Client: What is the target, and where does the binder sit?
Consultant: It is a thioesterase family protein from Rhodospirillales, possibly one domain of it. Thioesterases cleave thioester bonds. The site combines a helix bearing Leu37, Leu38, Asp41 and Asp45, the strand from Ser64 to Thr70, and a patch around Ile123, Met125 and Arg128. It is largely nonpolar, with charges at its edges.

Client: Here are the sequences. The binder is a 66-residue minibinder with three strands and a helix.
Target: MKITPDSPIPAPFVSLGQKVLPGWIDGNDHMNVGYYLLAFDAGFDTTYEAVGMGYDLIKTHGFSTMTVDTHVSYHRELLLGAPLRITCQLVDCDPKRAHWIQAMYHAEEGYLAATAEWLIMSIDMNKRRVAAMPAEIYARLEQVKAAHAGLSLPVPLGRTISIRNRKG
Starting binder: MSRFDYDVEAYLRRYPEGRYKLFIFFRSRRTGRVHFASKWFDKPISDDDIFSLIEFALDLLDRFDS

Computed backbone of the complex, before any changes:
Amino acid sequence: MKITPDSPIPAPFVSLGQKVLPGWIDGNDHMNVGYYLLAFDAGFDTTYEAVGMGYDLIKTHGFSTMTVDTHVSYHRELLLGAPLRITCQLVDCDPKRAHWIQAMYHAEEGYLAATAEWLIMSIDMNKRRVAAMPAEIYARLEQVKAAHAGLSLPVPLGRTISIRNRKG
Amino acid sequence: MSRFDYDVEAYLRRYPEGRYKLFIFFRSRRTGRVHFASKWFDKPISDDDIFSLIEFALDLLDRFDS
């Protein structure tokens, strides 16, 4: 259900119900890197429905999203059958972009398994270009940004891949 | 832009009620950055759908890198 100006906004959004499936496990008995990203994306489903960026976006507005930068950090392994709890926090947005951070926890044991930081662009699918998102969607993102402004971050923003925290 | 500049992976996911989502990951060989495109479908995803999304995303990535 889409949020309205008066809706209580989950802070953060929480996705439950996923678990590590047999097809996600590689020969080392841990989750394949690509499936972390797919699990995080599925973790956006209810968040995106709430702001209007989900399944109906293309049909209603002819828009979609494209991620232009992603940073994933891996903290602890998840094994076959591990239940997942994924949080979504909106860090910032403007009319064309949304900056999200997600955390993936083992839903029963509580430990942090991974995080994902996303820079997402609004795409006009008919014009094939970056374009300002529909105004009602942007208004909802502004509501979420305000509701999430006081949240603690699961990891520092803007992390880079480095042996010594240097950009090579 | 050329697929030689990116490692490209496609994933398909079936959702309830005849919905499908196509995901394309692009890992830049030049920068190491990961780009991600997705699209919802109300029909099973064809090979043409996969190639179309790849070409669409590559075109946008050229604009980001130019």
How far can the answers be trusted?
Consultant: Structures and outcomes alike are computed, not measured, so experiments could disagree. A variant replaces the current lead only if it is predicted to be better.

Client: Start on the binder's helix, with F56Y, A57S and L61A. Phe56 covers target Ile123, Met125 and Arg128, while Ala57 and Leu61 rest on target Met66.
Consultant: The predicted loss is large, and the starting design remains the current lead. The model no longer places these residues reliably. One likely factor is that Ala61 offers Met66 much less nonpolar surface than leucine.

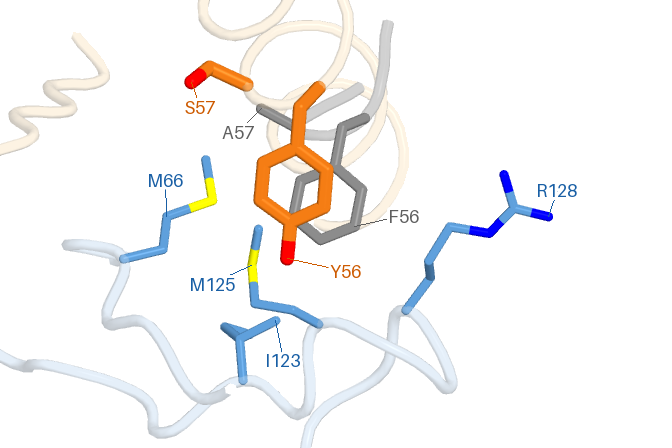
F56Y and A57S near target Met66, Ile123, Met125 and Arg128, with old side chains gray, new ones orange and target residues blue. These views use one predicted model apiece and draw its polar contacts as dashes; the text counts only contacts that most of the models share.

Client: Next, V34H on strand 3 with F56M. Val34 pairs with target Thr70, backbone to backbone, and Phe56 covers the same patch as before.
Consultant: Predicted affinity is essentially unchanged, so the lead stays. His34 makes only slight contact with target Asp69 and Thr70, and binder Tyr11 loses Tyr35. Met56 keeps all three of Phe56's contacts, probably because it is also large and nonpolar.

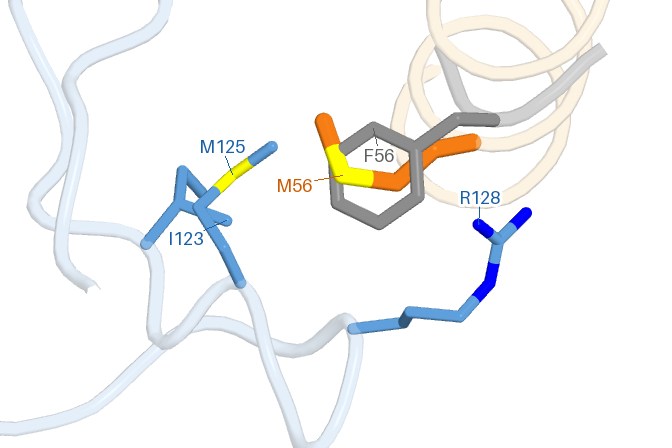
F56M beside target Ile123, Met125 and Arg128.

Client: What about R13I, R33H and F36L? Arg13 grazes target Leu38 and Ala42, Arg33 grazes Asp69, and Phe36 contacts Asp41, Thr67 and Trp118, with a backbone pairing to Thr67.
Consultant: The predicted effect is negative, and the lead is kept. None of the three new residues has a dependable position. Ile13 may hurt by removing a positive charge close to the target's acidic helix, though the substitutions can't be separated.

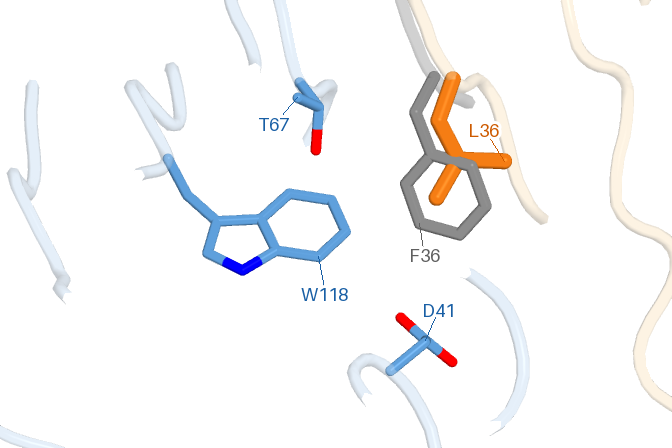
F36L near target Asp41, Thr67 and Trp118.

Client: Then Y11S, R33Y and V34G, across strands 1 and 3. Tyr11 covers target Tyr35 and Leu38, Arg33 grazes Asp69, and Val34 has its backbone pairing with Thr70.
Consultant: Predicted affinity is much lower, and the lead is unchanged. The new contacts can't be read with any certainty. Ser11 is small and polar, so it probably covers Leu38 poorly.

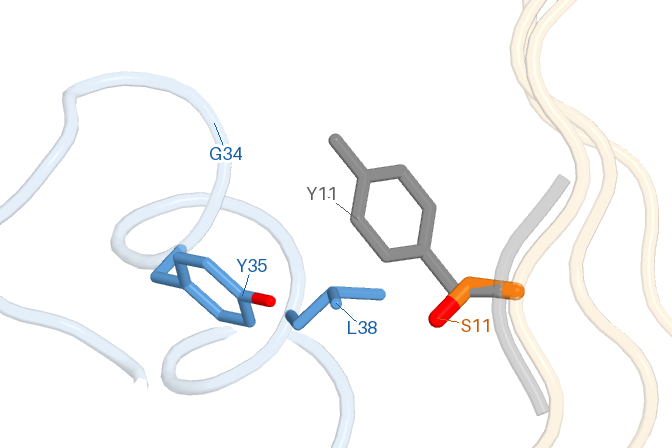
Y11S near target Gly34, Tyr35 and Leu38.

Client: On strand 2, K21N and F23Y. Lys21 forms a salt bridge with target Asp41, and Phe23 lies against Leu38 and Asp41.
Consultant: A clear predicted loss, so both substitutions are dropped. The interface is too uncertain to assign new contacts. Asn21 carries no charge to pair with Asp41, which is a plausible cause.

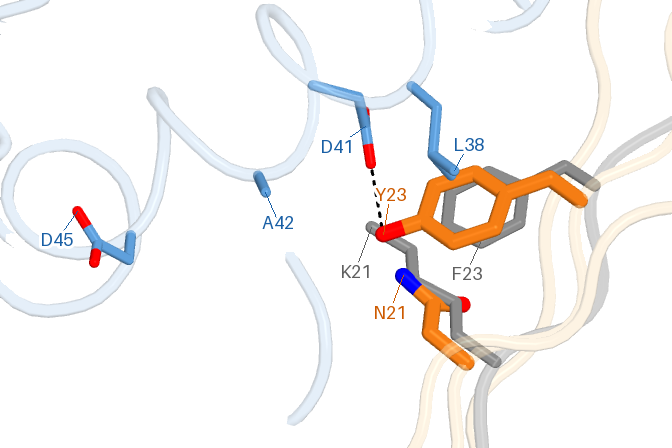
K21N and F23Y near target Leu38, Asp41, Ala42 and Asp45.

Client: Consider R13M, L60I and R63P. Arg13 grazes target Leu38 and Ala42, Leu60 nestles against Met66 and Ile123, and Arg63's side chain hydrogen-bonds to the backbone of Arg128.
Consultant: This variant is predicted to bind less well, and the lead stands. Where the new side chains settle is unclear. Pro63 has no polar side chain to replace arginine's hydrogen bond, which may contribute.

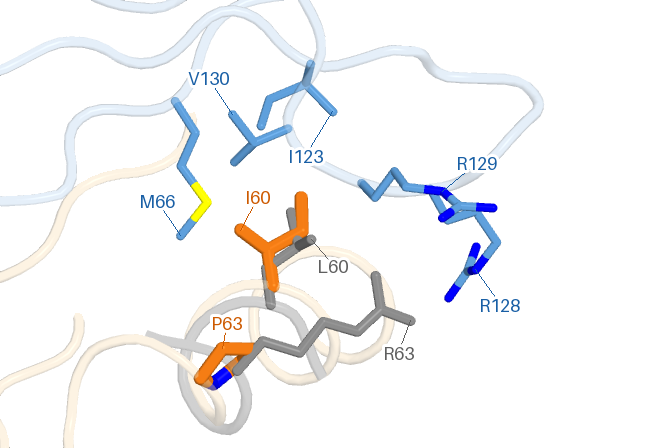
L60I and R63P near target Met66, Ile123, Arg128, Arg129 and Val130.

Client: And R13F, L60G and F64A? Arg13 and Leu60 have the contacts just described, and Phe64 covers target Val68 and Val130.
Consultant: Another large predicted loss, with nothing carried forward. The modelled complex gives no trustworthy contacts for the new residues. Gly60 and Ala64 both strip away nonpolar bulk, a likely weakness here.

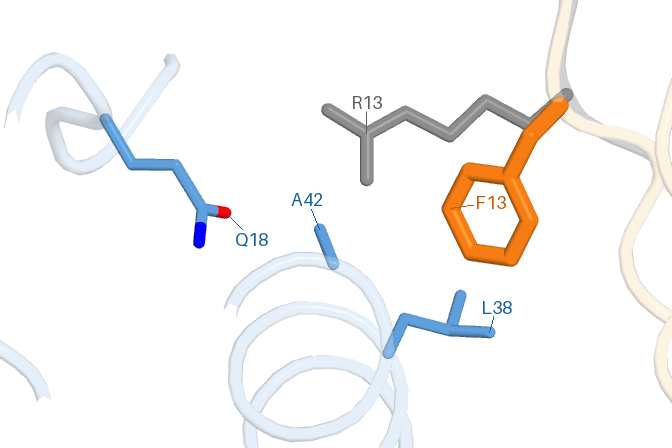
R13F, laid onto the earlier design's pose, near target Gln18, Leu38 and Ala42.

Client: Staying on the helix, F56W, L61F and F64Q. Phe56 covers Ile123, Met125 and Arg128, Leu61 meets Met66, and Phe64 meets Val68 and Val130, all on the target.
Consultant: The predicted effect is negative, and the lead holds. The helix can't be positioned with confidence. Gln64 would set a polar group against two valines, a probable mismatch.

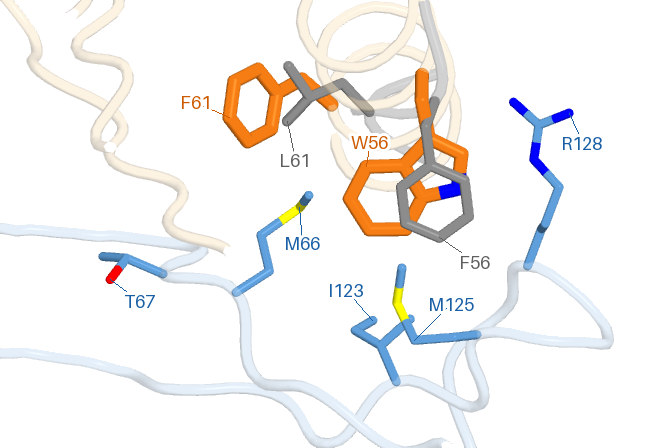
F56W and L61F near target Met66, Thr67, Ile123, Met125 and Arg128.

Client: Now R33W, V34A and L60K. Arg33 grazes target Asp69, Val34 pairs with Thr70 through the backbone, and Leu60 sits on Met66 and Ile123.
Consultant: Predicted affinity drops sharply, and the lead is retained. No new contact is firm enough to describe. Lys60 would bring a charge to a nonpolar patch, which probably costs something.

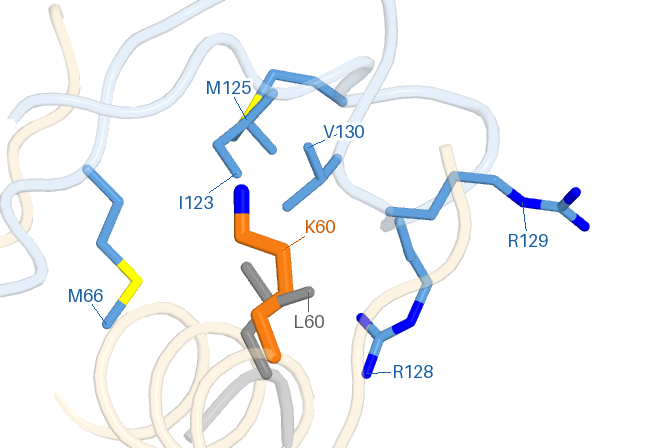
L60K, laid onto the earlier design's pose, near target Met66, Ile123, Met125, Arg128, Arg129 and Val130.

Client: How does Y15F with F56A and L61I do? Tyr15 brushes target Ala42 and Asp45, Phe56 covers Ile123, Met125 and Arg128, and Leu61 meets Met66.
Consultant: Much worse, by prediction, so the lead is untouched. The replacements have no settled placement. Ala56 is probably too small to cover what phenylalanine covered.

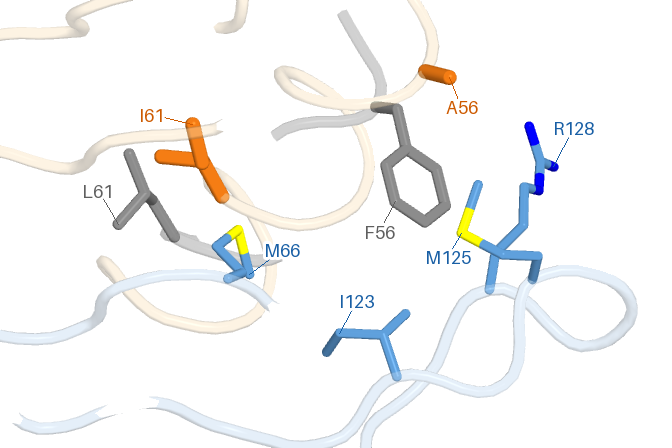
F56A and L61I near target Met66, Ile123, Met125 and Arg128.

Client: Try K21L, F25L and V34A. Lys21 has its salt bridge with target Asp41, Phe25 lies on Leu37 and Leu38, and Val34 pairs with Thr70.
Consultant: There is a large predicted loss, and the lead remains as it was. Again the model settles on no clear arrangement. Leu21 can't pair with Asp41's charge, a reasonable partial explanation.

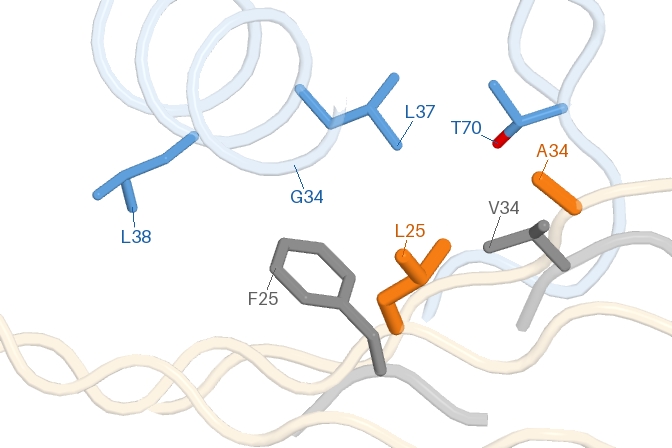
F25L and V34A near target Gly34, Leu37, Leu38 and Thr70.

Client: On strand 3, F36M and S38I. Phe36 touches target Asp41, Thr67 and Trp118 and pairs with Thr67's backbone; Ser38's backbone hydrogen-bonds to Ser64.
Consultant: The predicted gain is large, and this variant becomes the current lead. Met36 keeps the Thr67 pairing and Trp118 but leaves Asp41; Ile38 keeps the bond to Ser64. Elsewhere, Arg13 gains a salt bridge with Asp41 and contact with Ala42, and Trp40 reaches Ile58. The new charge pairing may help, but the two substitutions' shares are unknown.

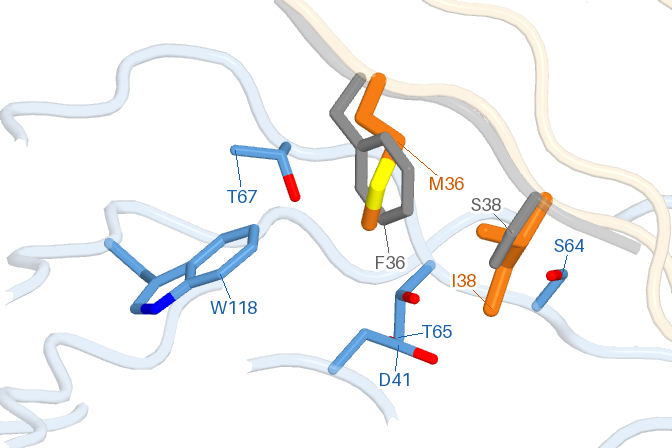
F36M and S38I near target Asp41, Ser64, Thr65, Thr67 and Trp118.

Client: From that lead, S52D, F56M and A57G on the helix. Ser52 has no lasting target contact, Phe56 covers Ile123, Met125 and Arg128, and Ala57 meets Met66.
Consultant: Predicted affinity is higher, and the variant takes over as the current lead. Asp52 gains a salt bridge and a backbone hydrogen bond to target Arg128. Met56 retains its predecessor's contacts, while Gly57 only grazes Met66. Lys21 also bridges Asp45, Phe26 meets Met66, and Ile38 pairs with Thr65's backbone. Opposite charges at Asp52 and Arg128 probably help, though no variant isolates them.

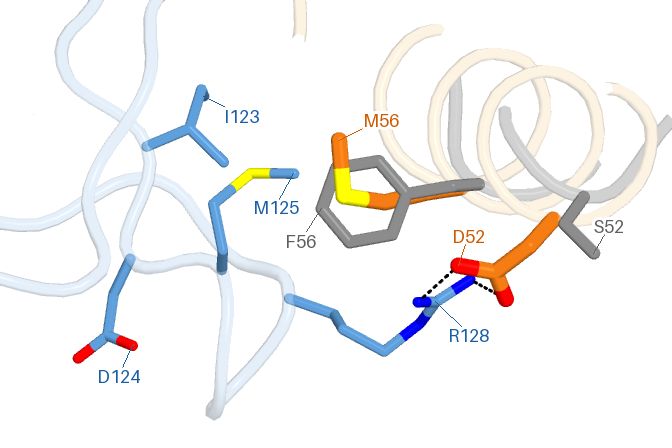
S52D and F56M near target Ile123, Asp124, Met125 and Arg128.

Client: What of E9M and L58I, where neither old residue has a lasting target contact?
Consultant: The predicted effect is strongly negative, and the lead stays. The new residues don't hold onto the target either, so the contacts leave this result unexplained.

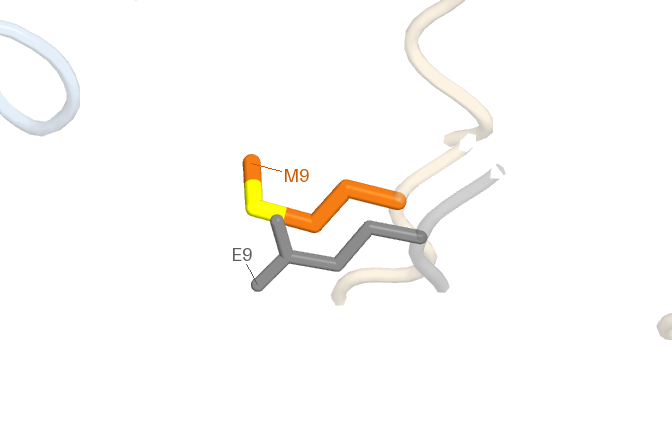
E9M, with no target residue close enough to be drawn.

Client: Back to strand 3 with R33L, H35K and I38V. Arg33 grazes target Asp69, His35's side chain hydrogen-bonds to Val68's backbone, and Ile38 bonds to Ser64 and Thr65 through its backbone.
Consultant: No clear predicted change, so the lead is kept. Lys35 preserves the hydrogen bond and also lies against Val68; Val38 preserves both backbone links. Leu33 finds no lasting contact, and Lys21–Asp45 and Phe64–Met66 are lost. Val38 is nonpolar like isoleucine, which may be why it is tolerated.

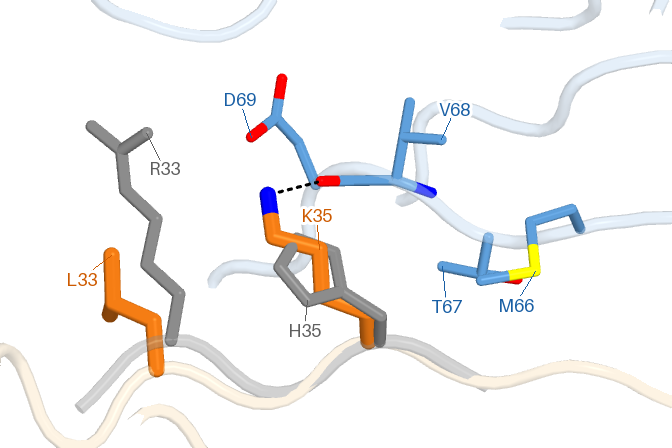
R33L and H35K near target Met66, Thr67, Val68 and Asp69.

Client: Then V34H and H35Y. In the lead, Val34 only grazes target Leu37 and Thr70, and His35 has its bond to Val68.
Consultant: Predicted affinity is about level, and the lead doesn't change. His34 lightly touches Thr67, Val68 and Thr70. Tyr35 lies on Val68 without the hydrogen bond, but Arg33 now makes one to the same backbone, perhaps offsetting the loss. Lys21 loses Asp45.

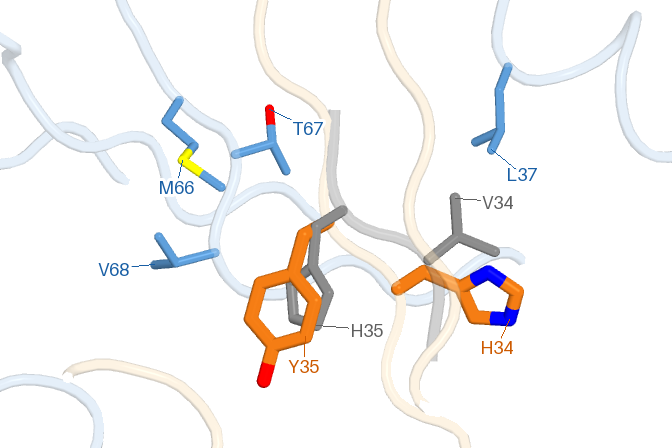
V34H and H35Y near target Leu37, Met66, Thr67 and Val68.

Client: Finally for strand 3, K39R and W40E. Lys39 lies on target Met125, and Trp40 covers Gly54, Tyr55 and Ile58.
Consultant: A large predicted loss, and the lead survives. Arg39 adds hydrogen bonds to Ser64 and Thr65's backbone and keeps Met125. Glu40 retains only Tyr55, and Arg13 loses Leu38, Asp41 and Ala42. Swapping a broad aromatic for a smaller, charged side chain is the likelier problem, though the pair was not split.

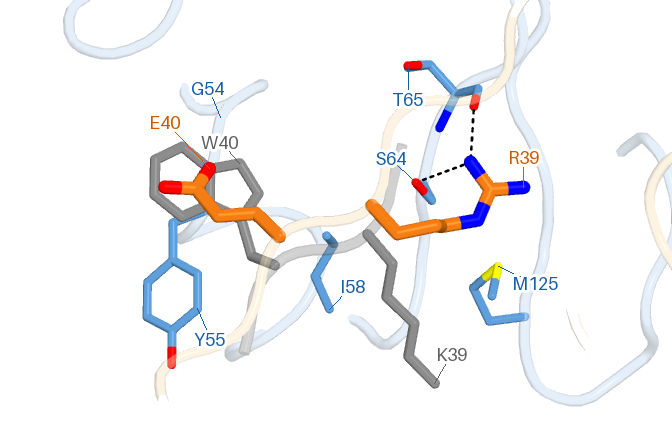
K39R and W40E near target Gly54, Tyr55, Ile58, Ser64, Thr65 and Met125.

Client: Which design comes out best overall?
Consultant: The current lead, carrying F36M, S38I, S52D, F56M and A57G. Its predicted gain over the starting design is large.
Final binder: MSRFDYDVEAYLRRYPEGRYKLFIFFRSRRTGRVHMAIKWFDKPISDDDIFDLIEMGLDLLDRFDS

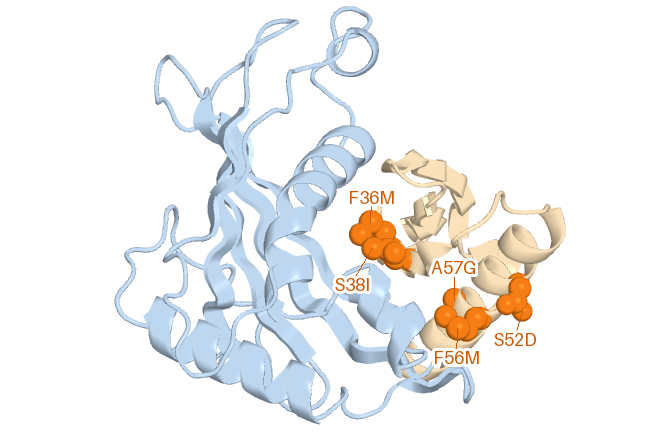
The whole final complex, target pale blue and binder pale orange, with side chains that differ from the start as orange spheres.

Client: What does this target want from a binder?
Consultant: The predictions favor positive charge at 13 and 21, facing Asp41 and Asp45, and aromatics at 11, 23 and 25 over Leu37 and Leu38. They favor Trp40 over Gly54, Tyr55 and Ile58, and leucine at 60 and 61 with Phe64 against Met66, Ile123, Val68 and Val130. Every replacement tried at those positions sits in a losing variant, but always alongside others, so no single one is proven harmful.

Methionine fits at 36 and 56, a nonpolar residue at 38, and aspartate at 52 opposite Arg128; these too arrived in groups. Position 35 tolerates lysine or tyrosine, and 34 tolerates histidine, while alanine and glycine at 34 appear only in losing variants.

What to avoid, on this evidence, is small, polar or charged side chains on the helix's nonpolar face, and loss of the positive charges near the acidic helix. Residues away from the interface deserve care too, as E9M with L58I shows.